The target is a gene transfer agent family protein from Candidatus Colimorpha enterica: MTAADTKGLEIPDCVIPLCINGKEFRLYATSGLSDTLVALAEEAVRLSVLTKDGNRSSVTVKFLERAIDGILGDGAVDGIFGEREPDICGLCDIVTYIAAEFADYGKMRLDRMARIGGDAE

The starting binder is a nanobody: QVQLQESGGGLVQAGGSLRLSCAASGSTSNIFFMGWYRQAPGKQREFVAISLDGESIYAGSVKGRFTISRDNAKNTVYLQMNSLEPEDTAVYYCNVITKNGNYWGQGTQVTVSA

Backbone model:
């Protein structure tokens, strides 16, 4: 890696643009987001197993809605689903998409560093 | 970042009660969920209770005996444990999930003697 061109480097904001059902969102790529996404996935699975006997899909749906709105901003789930009732599959797809885009963002930054390390990429 | 302060553990006779507390401080405006887990010697950490948007969800083994509650003004979660049994003996851990991370307390020991 060469540091020769770091003078004057403008460090971009850590914001990942997302598009879900034609709606645009900004995902802030904080250092703890990976841990948050793993924890949310694990807890969603746990809730769906533990609540099989009652209002279990309602509780799991509420959990995922709260998490997605917390990550993407208040009202995000309502904006994505519009008048349709959110369902577990759609909500899980949103979480999976967020995780995939976050992972891709991290990979892109690592690839950029490899090119700075003297590769003619 | 979130710091967790747990309290309320101890030694109690079977049939007794304890109340655990976990206070969250730091970057608390983004707390999604607060809950309790426990780990007995030689066992995996297991879910106890979670407070979710005015609802409470419990593991089957503690339902009806334990009550989780949350004071949002203090960012504090409580676990009222009644009718304690020796099988409830464990280290109890507070868990907080925020948009910025997944945080665990250091644990508080609960010991229930026969």
């Amino acid at each position: 890696m060469t540091a020769a061109d770091t003078k004057g480097l403008e460090i971009p904001d850590c914001v990942i643009p997302l598009c879900i059902n034609g709606k645009e969102f900004r995902l802030y790529a904080t250092s703890g987001l990976s841990d948050t996404l793993v924890a949310l996935a694990e807890e969603a699975v746990r809730l769906s197993v533990l609540t099989k006997d009652g209002n279990r899909s309602s509780v799991t749906v509420k959990f995922l809605e709260r998490a997605i709105d917390g990550i993407l901003g208040d009202g995000a789930v309502d904006g994505i689903f519009g008048e349709r009732e959110p369902d577990i599959c759609g909500l899980c797809d949103i979480v999976t998409y967020i995780a995939a885009e976050f992972a891709d963002y991290g990979k892109m930054r690592l690839d950029r560093m490899a090119r700075i390390g003297g590769d003619a990429e | 970042q979130v710091q967790l302060q747990e309290s309320g553990g101890g030694l109690v006779q079977a049939g007794g009660s304890l109340r655990l507390s976990c206070a969250a401080s730091g970057s608390t405006s983004n707390i999604f969920f607060m809950g309790w887990y426990r780990q007995a010697p030689g066992k995996q950490r297991e879910f106890v209770a979670i407070s979710l948007d005015g609802e409470s969800i419990y593991a089957g083994s503690v339902k009806g005996r334990f009550t989780i509650s949350r004071d949002n003004a203090k960012n504090t979660v409580y676990l009222q444990m009644n009718s304690l049994e020796p099988e409830d003996t464990a280290v109890y851990y507070c868990n907080v999930i925020t948009k910025n991370g997944n945080y665990w307390g250091q644990g508080t020991q609960v010991t229930v003697s026969a």

The site is mostly helical. The target's Leu40, Leu47, Leu50, Val59 and Phe63 offer nonpolar surface among the charged Glu43, Arg46, Lys62 and Arg66, while its Thr30 and Thr36 hydrogen-bond to the binder's CDR3 loop. Numbering is sequential along each chain, not by an antibody scheme.

All structures and binding effects here are computed, not measured, and may be mistaken. Each variant changes the binder and is compared with the parent sequence, the best design up to that point.

## Variant 1

What does N100F do in CDR3? It is predicted to be neutral, so the parent sequence stays. Phenylalanine rests against target Thr30 but cannot make asparagine's hydrogen bond to it, and binder Lys99 loses its backbone bond to target Thr36. Neither bond appears essential.

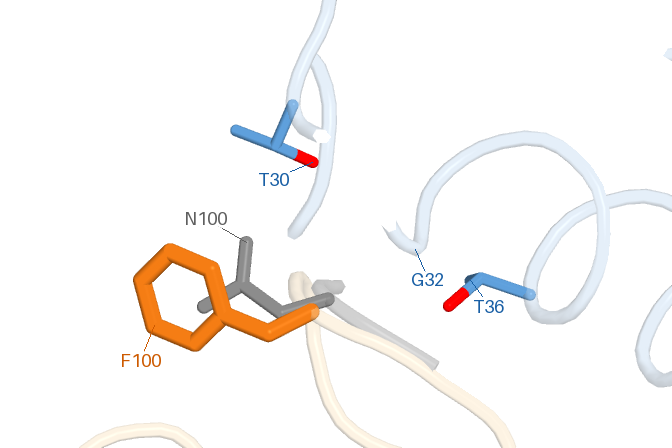
N100F near Thr30, Gly32 and Thr36, with the old side chain gray, the new one orange and target residues blue. Here and below, any dashes link polar atoms that lie close in one sampled model; the text follows the consensus of the predictions, so the two can differ.

## Variant 2

How does L52V fare in CDR2? It outperforms in silico and is carried forward. Leucine lies against target Phe63, whereas valine meets both Phe63 and Lys62, although binder Ile97 loses target Leu40. The shorter side chain may sit more comfortably against this helix.

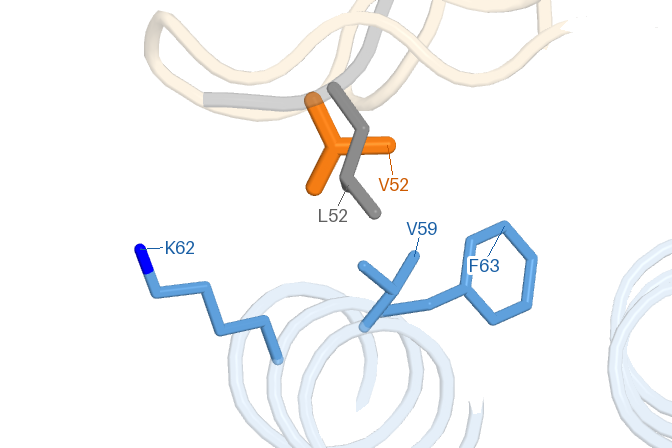
L52V beside target Val59, Lys62 and Phe63.

## Variant 3

What about V52Y at the same position? Predicted affinity is far lower, and valine stays. Tyrosine trades target Lys62 and Phe63 for Arg66, and binder Glu55 stops packing against Lys62. The ring is probably too large for valine's place.

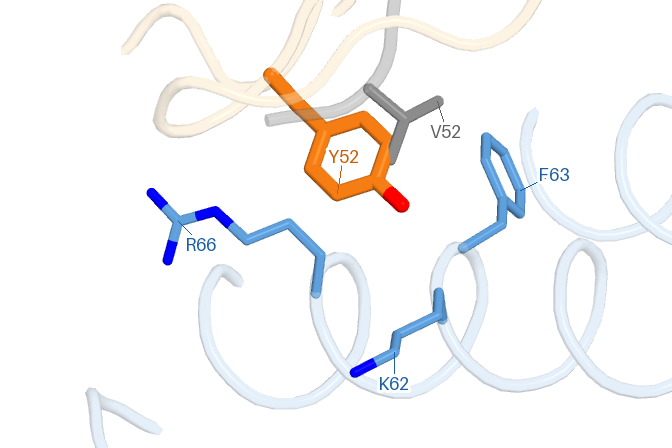
V52Y with target Lys62, Phe63 and Arg66.

## Variant 4

What follows from F32R in CDR1? It is predicted to destabilize the complex greatly and is dropped. Phenylalanine covers target Ala67, Gly70 and Ile71, a patch that may suit a long, charged side chain poorly. The variant cannot be placed reliably, so this remains conjecture.

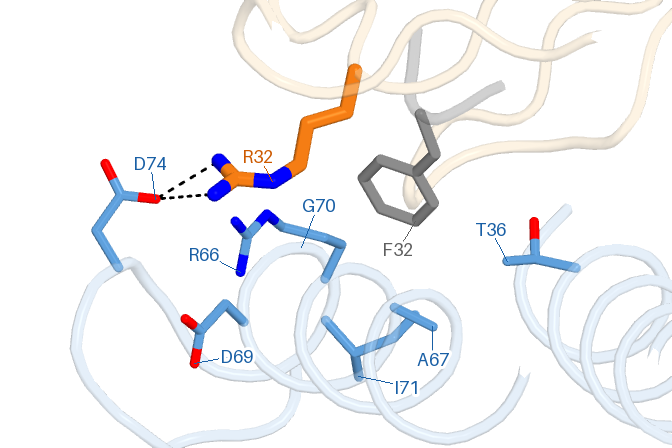
F32R amid target residues including Arg66, Ala67, Gly70 and Ile71.

## Variant 5

How does CDR1 take I31V/F32Y? The pair underperforms in silico and is set aside. Binder position 31 loses its backbone hydrogen bond to target Arg66. Tyrosine keeps phenylalanine's partners, adds target Thr36 and Arg66, and hydrogen-bonds to the backbone of Ile71. However, binder Phe33 leaves target Leu40, Arg66 and Ala67 for Glu43. That shift may be the cost, but neither change can be blamed alone.

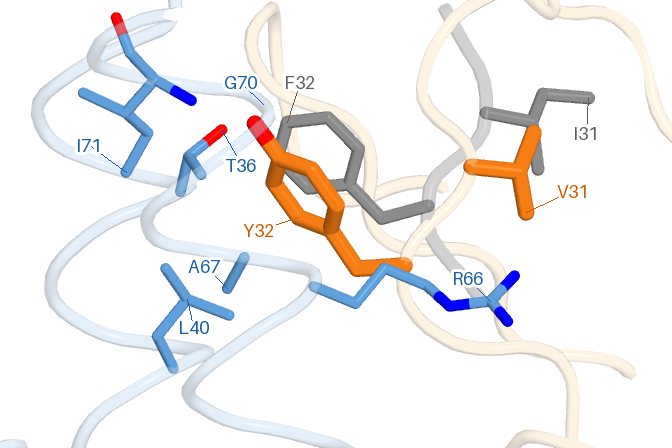
I31V/F32Y near target Thr36, Leu40, Arg66, Ala67, Gly70 and Ile71.

## Variant 6

What is the effect of F32N? Predicted affinity is higher, making this the parent sequence. Asparagine gives up the ring's contacts with target Ala67, Gly70 and Ile71 and finds no lasting partner. Binder Ile97 regains target Leu40, while binder Asn100 loses its hydrogen bond to target Thr30. These contacts do not readily explain the gain.

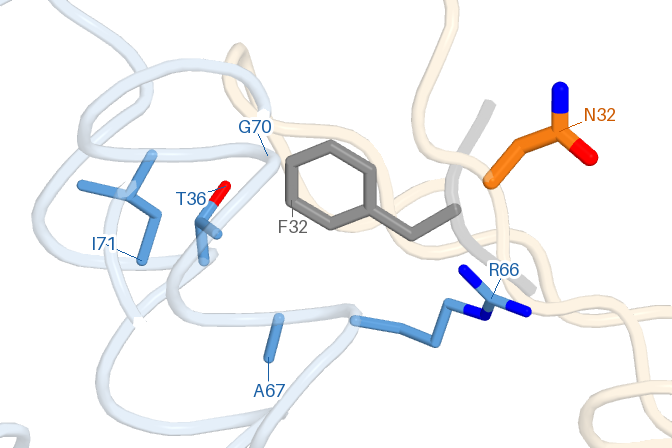
F32N with target Thr36, Arg66, Ala67, Gly70 and Ile71.

## Variant 7

How does I57A play out in CDR2? Predicted affinity is about the same, and isoleucine stays. Of its target partners Leu47, Leu50, Thr51 and Val59, alanine retains only Val59. New contacts may compensate, as binder Ile50 meets target Phe63 and binder Asp53 meets target Lys62.

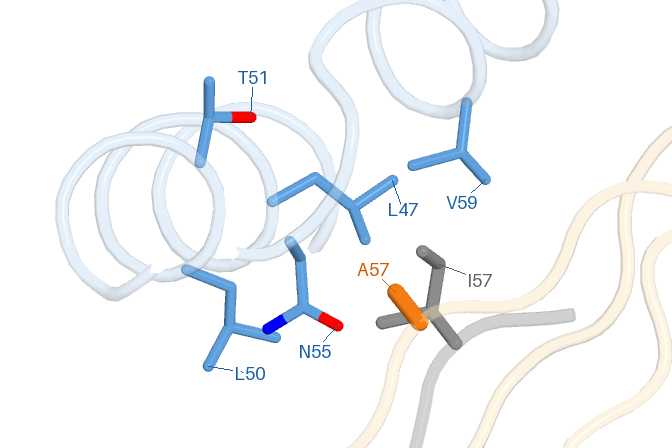
I57A facing target Leu47, Leu50, Thr51 and Val59.

## Variant 8

What happens with G101W in CDR3? It is predicted to be strongly deleterious and is discarded. Glycine's backbone hydrogen-bonds to target Thr36, whereas the tryptophan variant has no dependable modelled position. So close an approach probably leaves little room for a bulky ring.

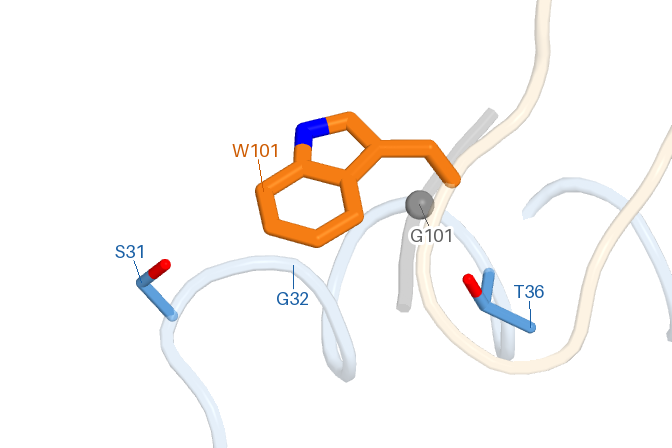
G101W beside target Ser31, Gly32 and Thr36.

## Variant 9

What does N32I do in CDR1? It matches the parent sequence in silico and is not adopted. Unlike asparagine, isoleucine settles against target Arg66 and Gly70, and hydrogen bonds return at binder Ile31, Lys99 and Asn100. CDR2 loses some contact with target Val59 and Leu50, perhaps cancelling the gains.

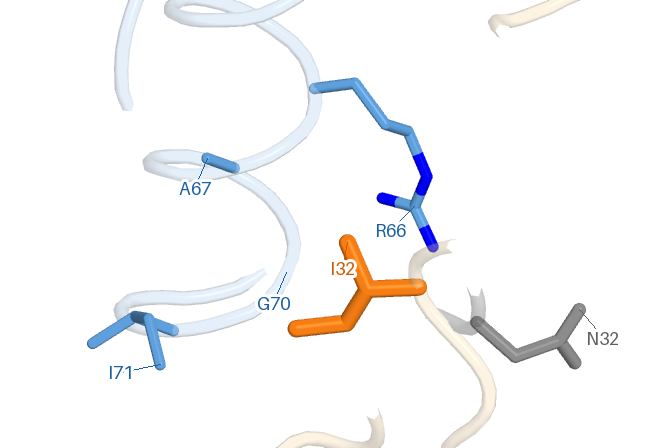
N32I with target Arg66, Ala67, Gly70 and Ile71.

## Variant 10

How does N100F fare in the current parent sequence? It is again predicted to be neutral and is left out. Asparagine here only grazes target Thr30, Gly32 and Thr36. The ring leans on Thr30, apparently to little benefit.

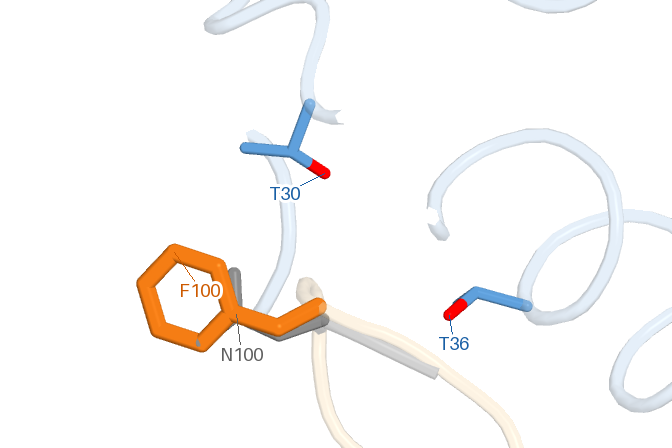
N100F next to target Thr30 and Thr36.

## Variant 11

What comes of combining I57A/N100F? The variant is expected to be a weaker binder and is dropped. Ala57 merely skims the target's Leu47, Leu50 and Val59, where isoleucine sits firmly, and Phe100 only brushes target Gly32 and Thr36. Added contacts from binder Ile50 and Asp53 seem insufficient to compensate. Changes tolerated separately can be costly together.

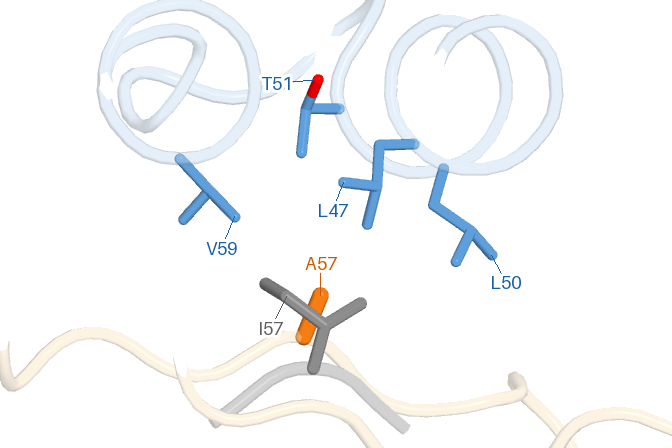
I57A near target Leu47, Leu50, Thr51 and Val59.

## Variant 12

What about Y58W/N100S, spanning CDR2 and CDR3? It underperforms badly in silico, so the parent sequence stands. Tryptophan loses tyrosine's faint contact with target Leu50, and serine, like asparagine, only grazes the surface around target Thr30. These small differences neither explain the drop nor show which change causes it.

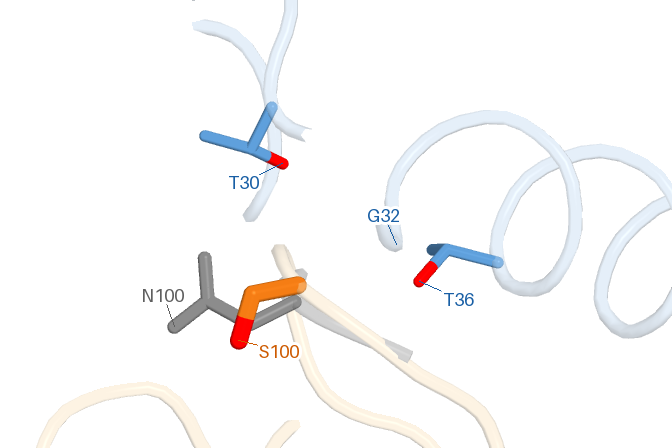
N100S with target Thr30, Gly32 and Thr36.

## Variant 13

How does CDR2 respond to I50E? Predicted affinity is much lower, and the change is rejected. Isoleucine lies against target Glu43, so glutamate brings two negative charges together. Repulsion is the likely cause, and binder Val52 and Glu55 also lose contact with target Val59.

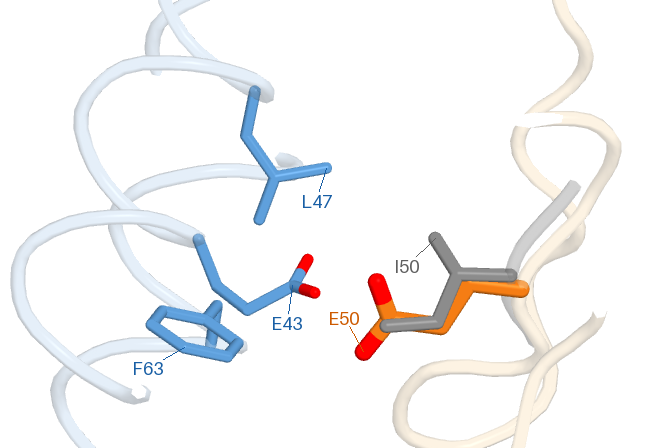
I50E beside target Glu43, Leu47 and Phe63.

## Variant 14

What does D53T do in the same loop? It is predicted to destabilize the complex severely, so aspartate stays. Asp53 forms a salt bridge with target Arg66 that uncharged threonine cannot make. This loss is a plausible cause, though the variant's placement is too uncertain to confirm it.

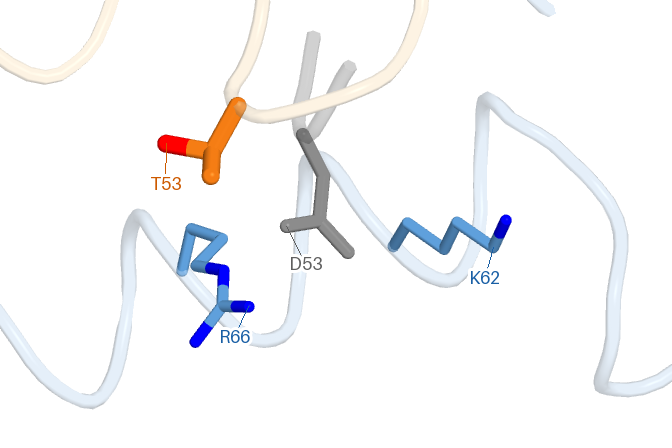
D53T laid onto the earlier design's pose, with target Lys62 and Arg66.

## Variant 15

How does N32I/I57V fare across CDR1 and CDR2? It is expected to be a stronger binder and becomes the parent sequence. Ile32 gains target Arg66 and Gly70, while Val57 releases target Thr51 but keeps Leu47, Leu50 and Val59. Binder Ile31 and Asn100 recover hydrogen bonds to target Arg66 and Thr30, respectively. Since N32I alone is predicted to be neutral, the gain probably comes from I57V or from the pairing.

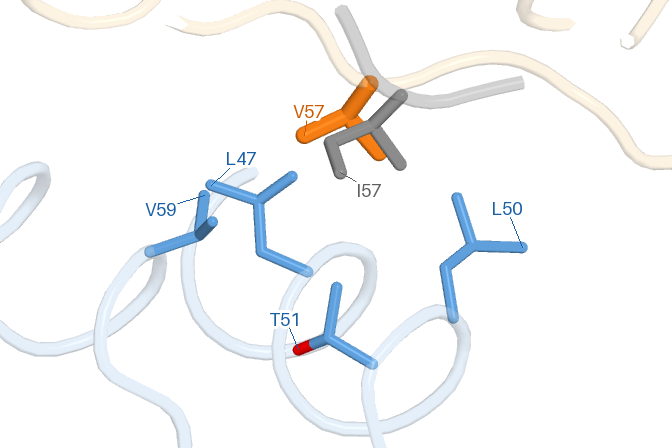
I57V facing target Leu47, Leu50, Thr51 and Val59.

## Variant 16

What follows from I32L in CDR1? Predicted affinity holds roughly level, and isoleucine remains. Leucine sits more loosely by target Arg66 and Gly70, and binder Ile31 loses its backbone bond to Arg66. Close packing here seems dispensable.

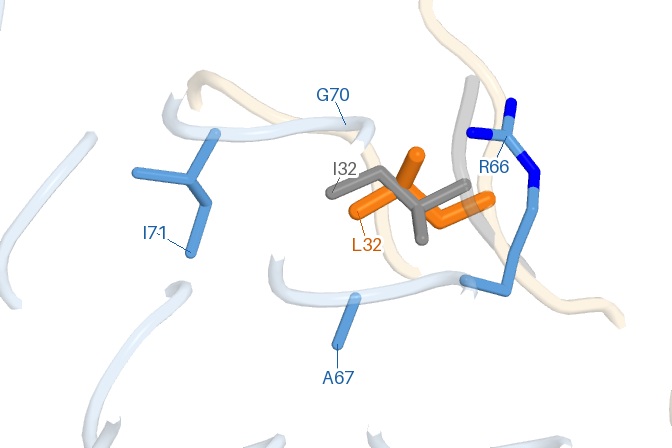
I32L near target Arg66, Ala67, Gly70 and Ile71.

## Variant 17

What is the effect of I32G/M34V in CDR1? It is predicted to be deleterious and is not kept. Glycine loses target Gly70 and scarcely reaches Arg66, while binder position 34 has no lasting target partner before or after. Binder Ile31, Glu55 and Asn100 lose interactions, although Asp53 and Ile97 gain some. Glycine may loosen the loop, or valine may disturb the nanobody's core, but the effects cannot be separated.

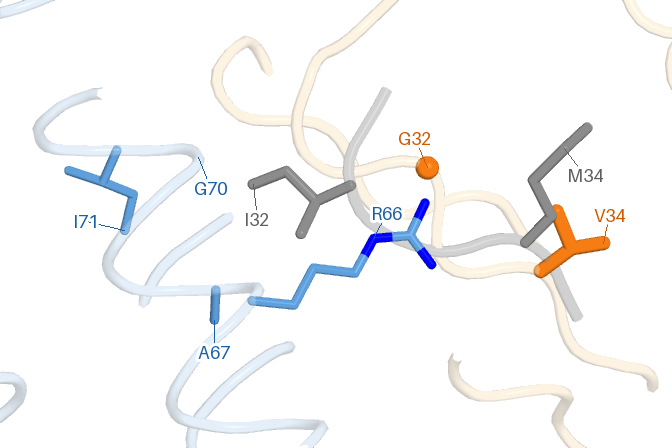
I32G/M34V with target Arg66, Ala67, Gly70 and Ile71.

## What the target wants

The best design overall is variant 15, which carries F32I/L52V/I57V relative to the start: QVQLQESGGGLVQAGGSLRLSCAASGSTSNIIFMGWYRQAPGKQREFVAISVDGESVYAGSVKGRFTISRDNAKNTVYLQMNSLEPEDTAVYYCNVITKNGNYWGQGTQVTVSA

Its predicted affinity is far higher than the starting nanobody's, and its interface is modelled with confidence.

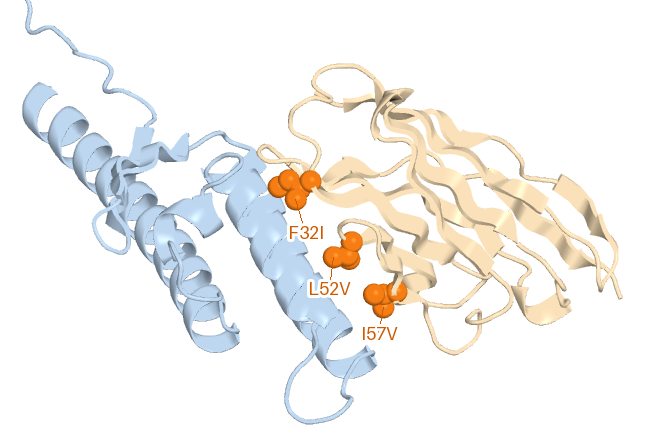
The final complex, with the target pale blue, the binder pale orange and side chains that differ from the start as orange spheres.

In the model, binder Phe33 covers target Leu40, Phe63, Arg66 and Ala67. Framework Tyr37 hydrogen-bonds to target Glu43 and Arg46, and framework Phe47 rests on target Arg46 and Leu50. These aromatic residues are never varied, so their importance is inferred from contacts alone.

In CDR2, the predictions favor compact nonpolar side chains: isoleucine at 50, valine at 52 against target Phe63, and valine at 57 against target Leu47, Leu50 and Val59. They also favor keeping binder Asp53 near target Arg66, and binder Gly101 where the CDR3 backbone meets target Thr36. Binder position 32 accepts asparagine, isoleucine or leucine, and position 100 can take asparagine or phenylalanine.

The predictions argue against a negative charge at binder position 50, large rings at 52 or 101, arginine at 32 and threonine at 53. They also disfavor I31V/F32Y, I57A/N100F, Y58W/N100S and I32G/M34V as pairs.